Researcher: The target is an acyl carrier protein from Streptomycetaceae: MTDTYDVIRSVLTTTFRIPDDEISPERTLEQLELDSLALAEFALILQERLEVRVDEEHATRATTLAQVTEHLDTLRAQSVTTP

The starting antibody Fv, numbered sequentially along each chain, is: VH: QVQLVQSGAEVKKPGASVKVSCKGSGYNFIVYEVHWVRQAPGQRLEWIGEILPLRGRAYYNQKFKGRVTLTVDISASTAYMELSSLRSEDTAVYYCARDDLPGSKYPTLTVWGQGTLVTVSS VL: DVVMTQSPLSLPVTPGEPASISCRSSQSLEDSYGYTLLNWYLQKPGQSPQLLIYGASNRASGVPDRFSGSGSGTDFTLKISRVEAEDVGVYYCMQFLQSPYTFGQGTKVEIK

In silico complex, binder last:
């Protein structure tokens, strides 16, 4: 089973080129300095790689990567994808 | 099935440019990076660069010093590599490859195109 | 750039015998989360490279269990427990930690 946080971290480092030592579950979206376009792009990539439907953004400047992980895990539990 | 299909072999003179295409199918083209790698005859594989179609942003091996340009045509699900100011040492097979994240932790190149031979001769 | 060095560069083997290929990197391939970003590829004659091992020790899907990878930090090994005729080709290690991503020189495995 794919670990949601590991996917988040990998996409941030490989695609968004954020240094891996600046990424932790406690970092907020504000601290990562992703602008609104980058956040929209991030959501689309996660939707595809985690096979979830992300239809509404509830994130705020204070939203942490741990909270994003928990939200996506909730969406994954609600989505049924057969391998 | 995930496939990358490249354009056919090319013969070029020194100083010319070549543009190699790589069409992706069987997956959501815009959210996976496409990498370009080359192999001169009898030599090791050499990474050229990468591009994410969604962002249109490319990153390059500095060895090519602005001679390479990576682009995408999203509507055609096709990535392109253009190499200019060709030299005889650019004779190689050029591959495209798609990234993947096996085990969710390990970025790697899993699906490769069939390769495109580019021959540079006078 | 991270330099990847393989040995041996040529490895003639008798079918059914083991083979071992070494790969060294000029710096650690461990990321800040403890993951090792070292891959092994096989390029069979006339073919594109194919993934064998990712993360130093994990077999890719469909790869026979006679292939195994080990190592950490800067020293890595690919082993084939019993070489078969279909295993001939050139084996490459590759680091995927730091751009520009780099490959070893290749080890040509052939049946003698």

Modeller: All structures and outcomes here are computed predictions, with nothing measured in a lab.

Researcher: The first step is heavy V31W/E33L/R55K. Heavy V31 rests against target L44, I45 and E48, its backbone hydrogen-bonding to R49. Heavy E33 grazes target T14, T15 and R49, while heavy R55 contacts target F16 and salt-bridges E41. What happens?

Modeller: The variant is a poorer predicted binder, with no reliable placement on the target. Tryptophan may be too bulky, but the mutations cannot be judged separately.

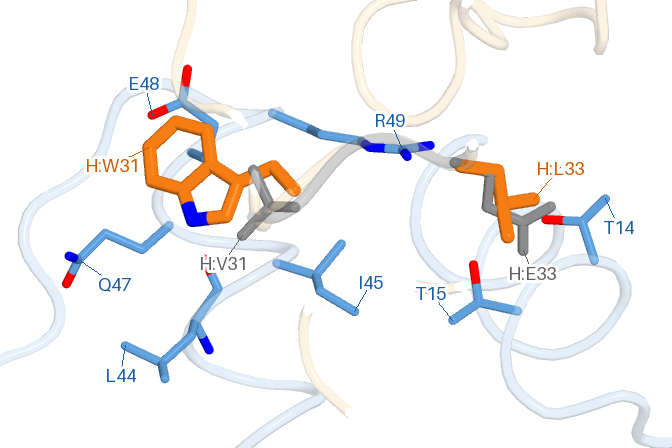
Heavy V31W/E33L is overlaid on the parent pose near target T14, I45 and E48, with old side chains gray, new ones orange and target residues blue. In every panel, a dashed line is a polar contact in that particular model; a bond that most other predictions lack is treated as absent in the text.

Researcher: What about heavy L52Y, where the leucine lies against target T15?

Modeller: It scores below the parent sequence. Its pose is uncertain, though a reasonable inference is that the larger, rigid ring fits poorly here.

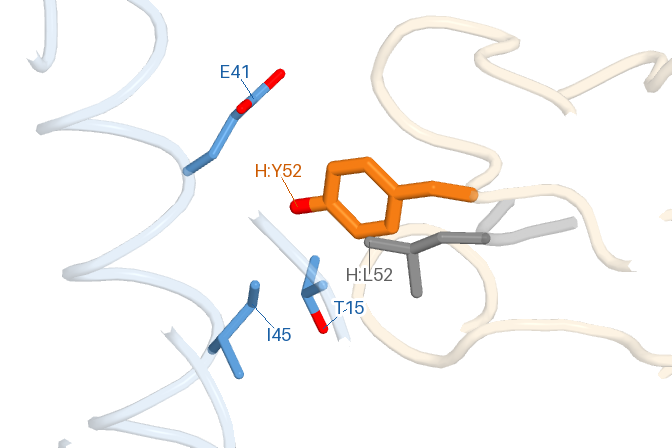
Heavy L52Y is shown with target T15, E41 and I45.

Researcher: And heavy E33L alone, replacing the glutamate that grazes target T14, T15 and R49?

Modeller: That is predicted to be beneficial and joins the parent sequence. Leucine settles against target T14, although heavy V31 loses its bond to target R49 and heavy R55 leaves target F16. A nonpolar side chain probably suits threonine's methyl group better than a partly buried charge.

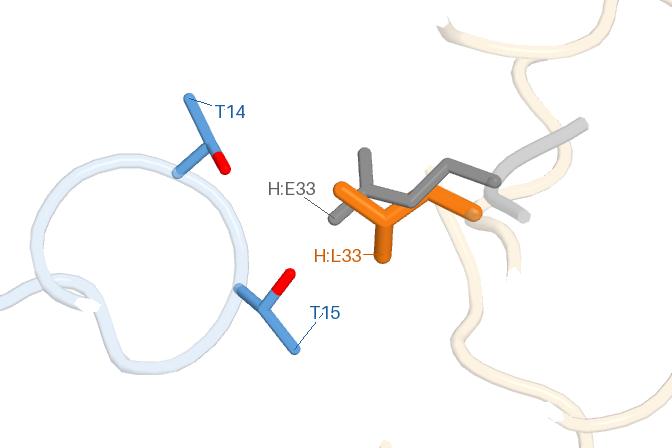
Heavy E33L appears beside target T14 and T15.

Researcher: Next is heavy V31M/Y32K/R55Y. The valine touches target L44, I45 and E48, the tyrosine hydrogen-bonds to target E48 and leans on R49, and the arginine pairs with target E41.

Modeller: Predicted affinity is much lower, and no dependable pose emerges. Losing the heavy Y32 ring could matter, though the other mutations may contribute.

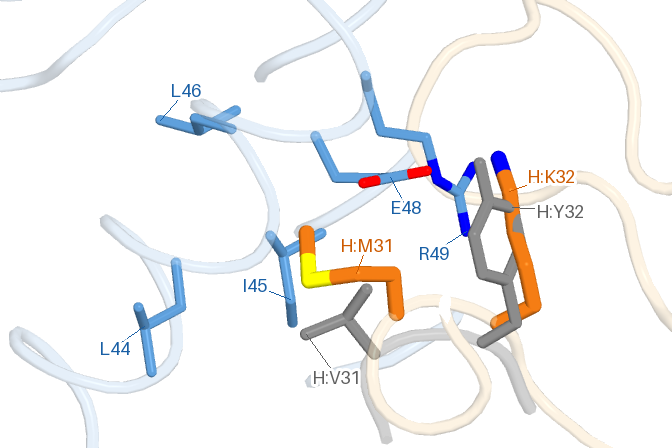
Heavy V31M/Y32K is superimposed on the parent pose by target L44, I45, E48 and R49.

Researcher: How does heavy N28H/L101R with light Y35I fare? Heavy N28 skims target E48, heavy L101 contacts target S10, and light Y35 hydrogen-bonds to target D6 while resting on R9.

Modeller: The calculation strongly disfavors it and leaves the contacts unresolved. Arginine may be hard to accommodate in the leucine's place, and isoleucine lacks tyrosine's hydrogen-bonding group.

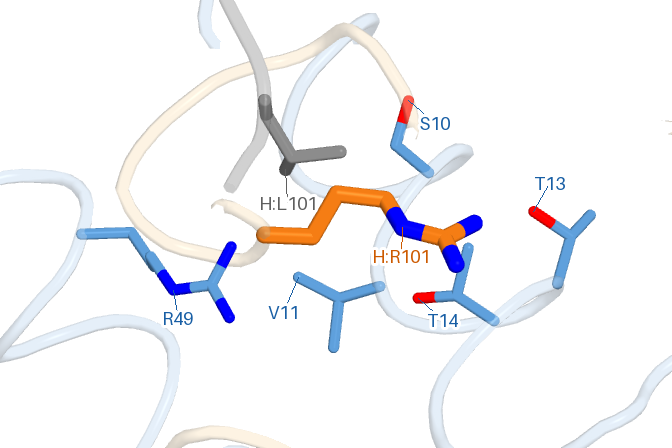
Heavy L101R is laid onto the parent pose near target S10, V11 and T14.

Researcher: Take heavy D99K/P107L with light D31Y. Heavy D99 salt-bridges target R49, heavy P107 sits against target T14, and light D31 pairs with target R9 near the like-charged D20.

Modeller: This scores far below the parent sequence, without a trustworthy pose. Turning a positive charge toward target R49 is one plausible cause.

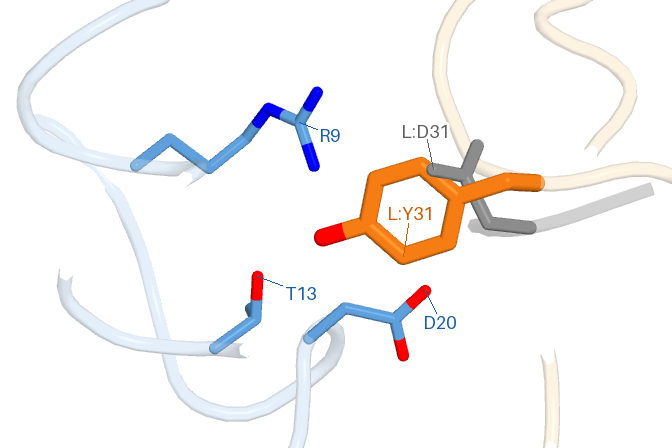
Light D31Y is overlaid on the parent pose with target R9, T13 and D20.

Researcher: What of heavy Y59W/P107Y with light Y35R? The original residues meet target R17, T14, and D6 plus R9, respectively.

Modeller: It is a much poorer predicted binder. The geometry is unsettled, but larger rings might crowd the interface, and the new arginine might repel target R9.

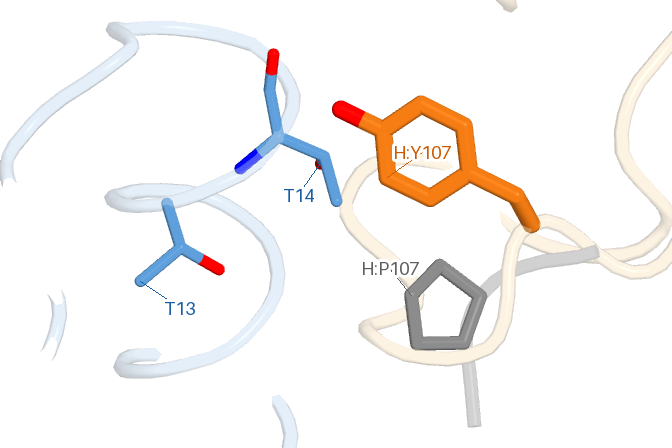
Heavy P107Y is placed on the parent pose beside target T13 and T14.

Researcher: Heavy Y32G removes the side chain that lies along target E48 and R49 and hydrogen-bonds to E48. What is the effect?

Modeller: It is predicted to be strongly deleterious, with no clear pose. Since this mutation stands alone, the tyrosine appears important, probably for its contacts, although glycine could also loosen the loop.

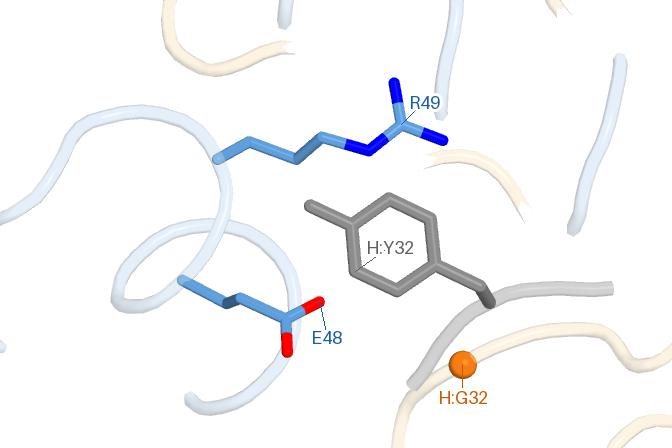
Heavy Y32G is drawn with target E48 and R49.

Researcher: Now consider light S32E/Y35R/S99R. Light S32 hydrogen-bonds to target D20 and touches D21, light Y35 engages target D6 and R9, and light S99 just reaches target R17.

Modeller: Predicted affinity is far lower. No reliable contacts are available, but each new charge could face a like charge on the target, suggesting repulsion.

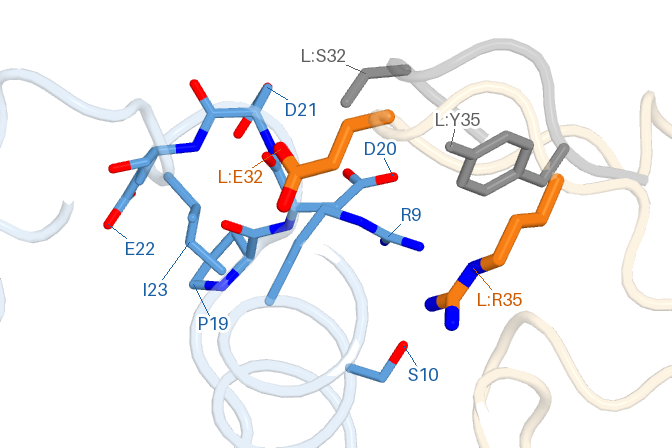
Light S32E/Y35R is superimposed on the parent pose near target R9, D20 and D21.

Researcher: Then comes heavy E50D/S104G with light Y35H. Heavy E50 salt-bridges target R17, heavy S104 touches target T2 and bonds through its backbone to S10, and light Y35 meets target D6 and R9.

Modeller: This is a much better predicted binder and becomes the parent sequence. Heavy D50 keeps the bridge, heavy G104 makes a backbone-to-backbone hydrogen bond with target V7, and light H35 hydrogen-bonds to target R9. Light Y33 also shifts from target D20 to Y5. Glycine may let its loop approach the helix more closely, but no mutation can take sole credit.

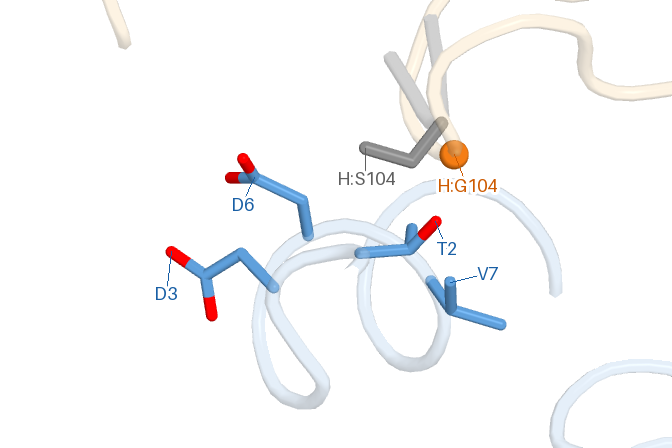
Heavy S104G is shown among target T2, D3, D6 and V7.

Researcher: What follows from heavy L54H/Y59E/D99Y? The leucine contacts target E41 and L44, the tyrosine lies against target R17, and the aspartate pairs with target R49.

Modeller: It is heavily disfavored by the calculation, and its placement is uncertain. Giving up nonpolar packing along with a salt bridge could explain that.

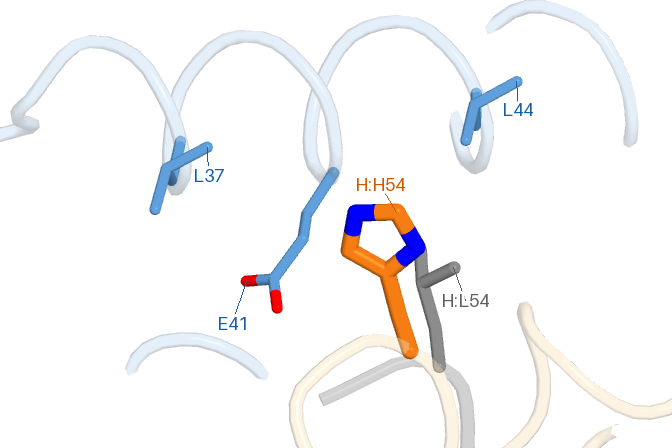
Heavy L54H appears with target L37, E41 and L44.

Researcher: And heavy R55H/P107N with light S32K? Heavy R55 bridges to target E41, heavy P107 touches target T14, and light S32 hydrogen-bonds to target D20.

Modeller: It scores far below the parent sequence. Histidine touches target E41 without a salt bridge, and asparagine keeps target T14 while bonding to S10. Lysine bonds to the backbone of target D20 and I23 rather than the D20 side chain, and heavy G104 loses its bond to target V7. The new contacts apparently fail to compensate, perhaps because proline also shaped its loop.

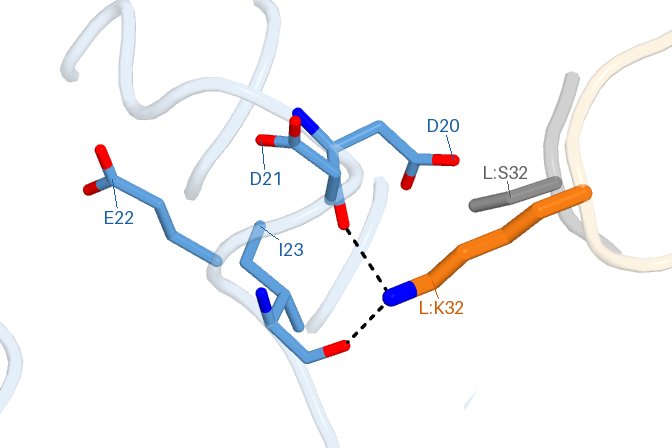
Light S32K is drawn beside target D20, D21, E22 and I23.

Researcher: Next is heavy G103D with light D31N/S99D. Heavy G103 brushes target T2, light D31 pairs with target R9 close to D20, and light S99 skims target R17.

Modeller: Predicted affinity is higher, so these mutations enter the parent sequence. Light D99 salt-bridges target R17, while light N31 gives up both the target R9 bridge and the like charge near D20. Heavy D103 still only brushes target T2, and the heavy G104 backbone gains a bond to target S10. Better charge matching overall is the likely reason.

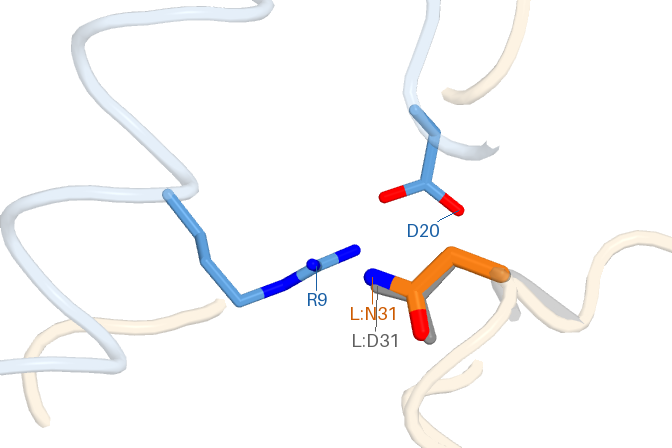
Light D31N is shown with target R9 and D20.

Researcher: How about heavy Y32K/L33F/G104P? The tyrosine engages target E48 and R49, the leucine meets target T14, and the glycine backbone bonds to target V7 and S10.

Modeller: The step is predicted to be highly deleterious and yields no credible pose. It removes a tyrosine that already seemed important, and proline both restricts the backbone and lacks an amide hydrogen to donate.

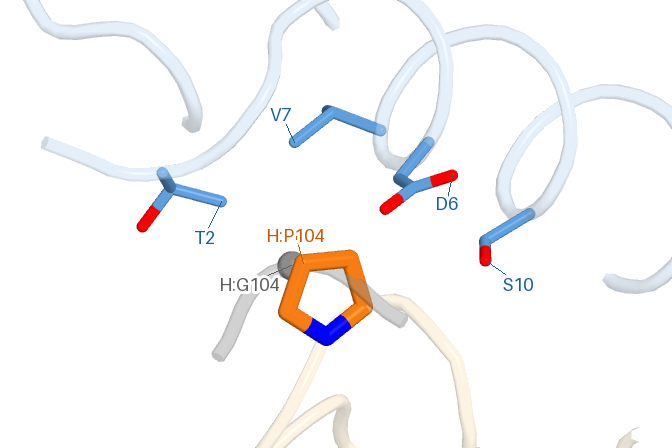
Heavy G104P appears near target T2, D6, V7 and S10.

Researcher: Heavy D50E comes with light L37Q/A60F. The aspartate pairs with target R17, while neither light residue has a consistent target contact. What changes?

Modeller: The result is predicted to be neutral, and the parent sequence stays. Glutamate keeps the bridge and the light positions remain uninvolved, though heavy G104 loses its bond to target V7. Either acid seems to serve at heavy 50.

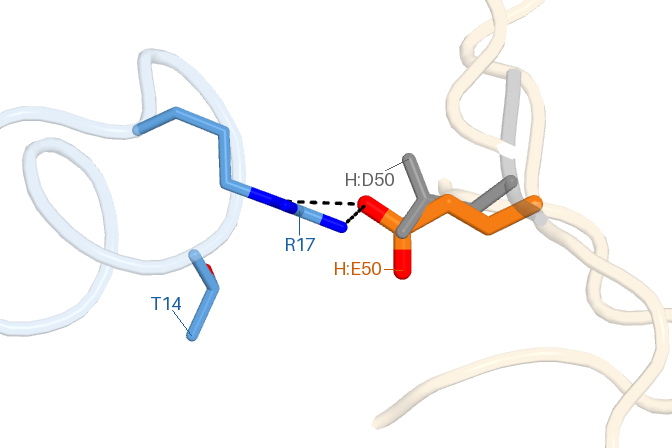
Heavy D50E is drawn with target T14 and R17.

Researcher: What does heavy L101I do, given that the leucine rests on target V7 and S10?

Modeller: It scores level with the parent sequence and is not kept. Isoleucine retains only target S10, and the bond from heavy G104 to target V7 again disappears. That bond therefore looks dispensable, and a similar aliphatic side chain seems adequate.

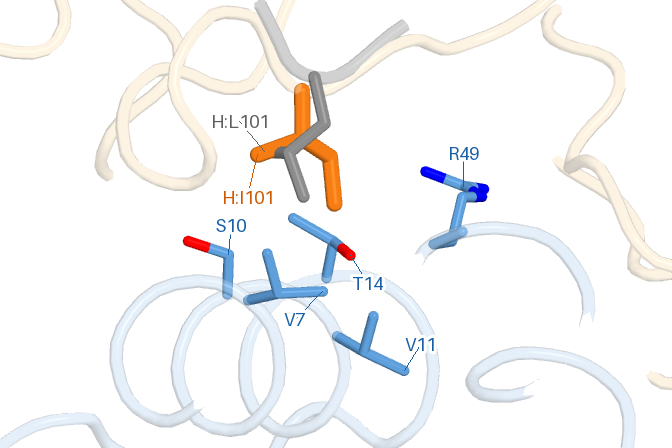
Heavy L101I is shown amid target V7, S10, V11 and T14.

Researcher: And heavy R55L? The arginine lies against target L37 and E41, forming a salt bridge with the latter.

Modeller: Predicted affinity is about the same, so the parent sequence stands. Leucine preserves the packing, heavy L52 gains contact with target E41, and heavy R57 reaches target F16 and salt-bridges E41. That neighboring arginine probably compensates for the lost charge.

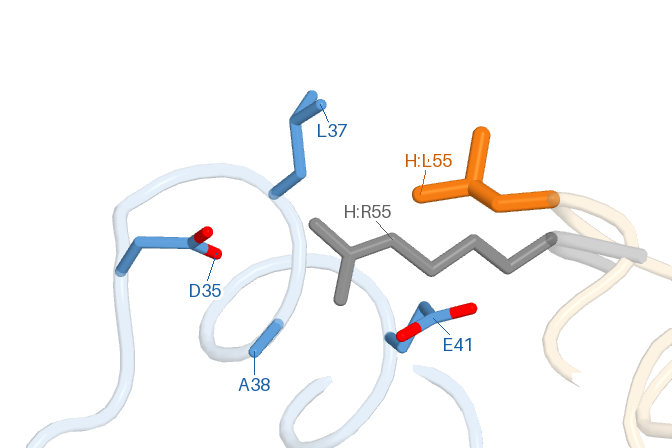
Heavy R55L appears beside target D35, L37, A38 and E41.

Researcher: Which design is best overall?

Modeller: It carries heavy E33L/E50D/G103D/S104G and light D31N/Y35H/S99D, and is a far better predicted binder than the start, with a confidently modelled interface: VH: QVQLVQSGAEVKKPGASVKVSCKGSGYNFIVYLVHWVRQAPGQRLEWIGDILPLRGRAYYNQKFKGRVTLTVDISASTAYMELSSLRSEDTAVYYCARDDLPDGKYPTLTVWGQGTLVTVSS VL: DVVMTQSPLSLPVTPGEPASISCRSSQSLENSYGHTLLNWYLQKPGQSPQLLIYGASNRASGVPDRFSGSGSGTDFTLKISRVEAEDVGVYYCMQFLQDPYTFGQGTKVEIK

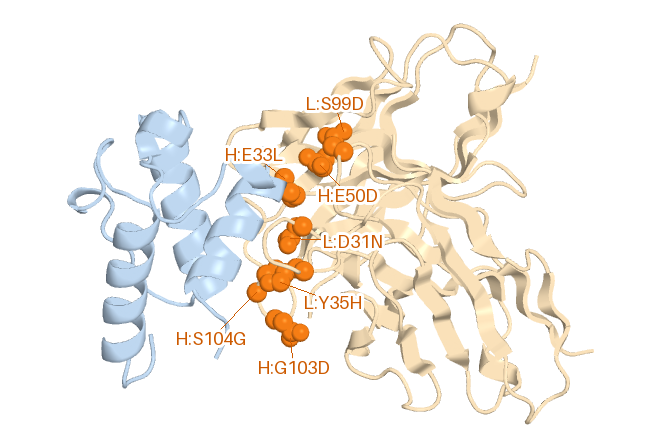
The whole final complex shows the target in pale blue, the binder in pale orange and side chains differing from the start as orange spheres.

Researcher: What does this target want from a binder?

Modeller: The predictions favor acids facing target R17 and R49: heavy D50 or E50 and light D99 for the former, heavy D99 for the latter. Along the helices they favor moderately sized nonpolar residues at heavy 31, 33, 52, 54, 101 and 107, plus tyrosine at heavy 32 against target E48 and R49. Single mutations support heavy Y32, L33 and L52 most directly, while heavy 55 tolerates leucine and heavy 101 isoleucine.

The favored design also has a flexible heavy G104 near target V7 and S10, heavy Y59 against target R17, a small polar light S32 at target D20, and light Y33 against target Y5 and R9. The calculations argue against removing the heavy Y32 ring or placing tyrosine at heavy 52. Facing like charges, adding bulk at packed positions and stiffening heavy 104 also look unfavorable, though that evidence comes from combined mutations.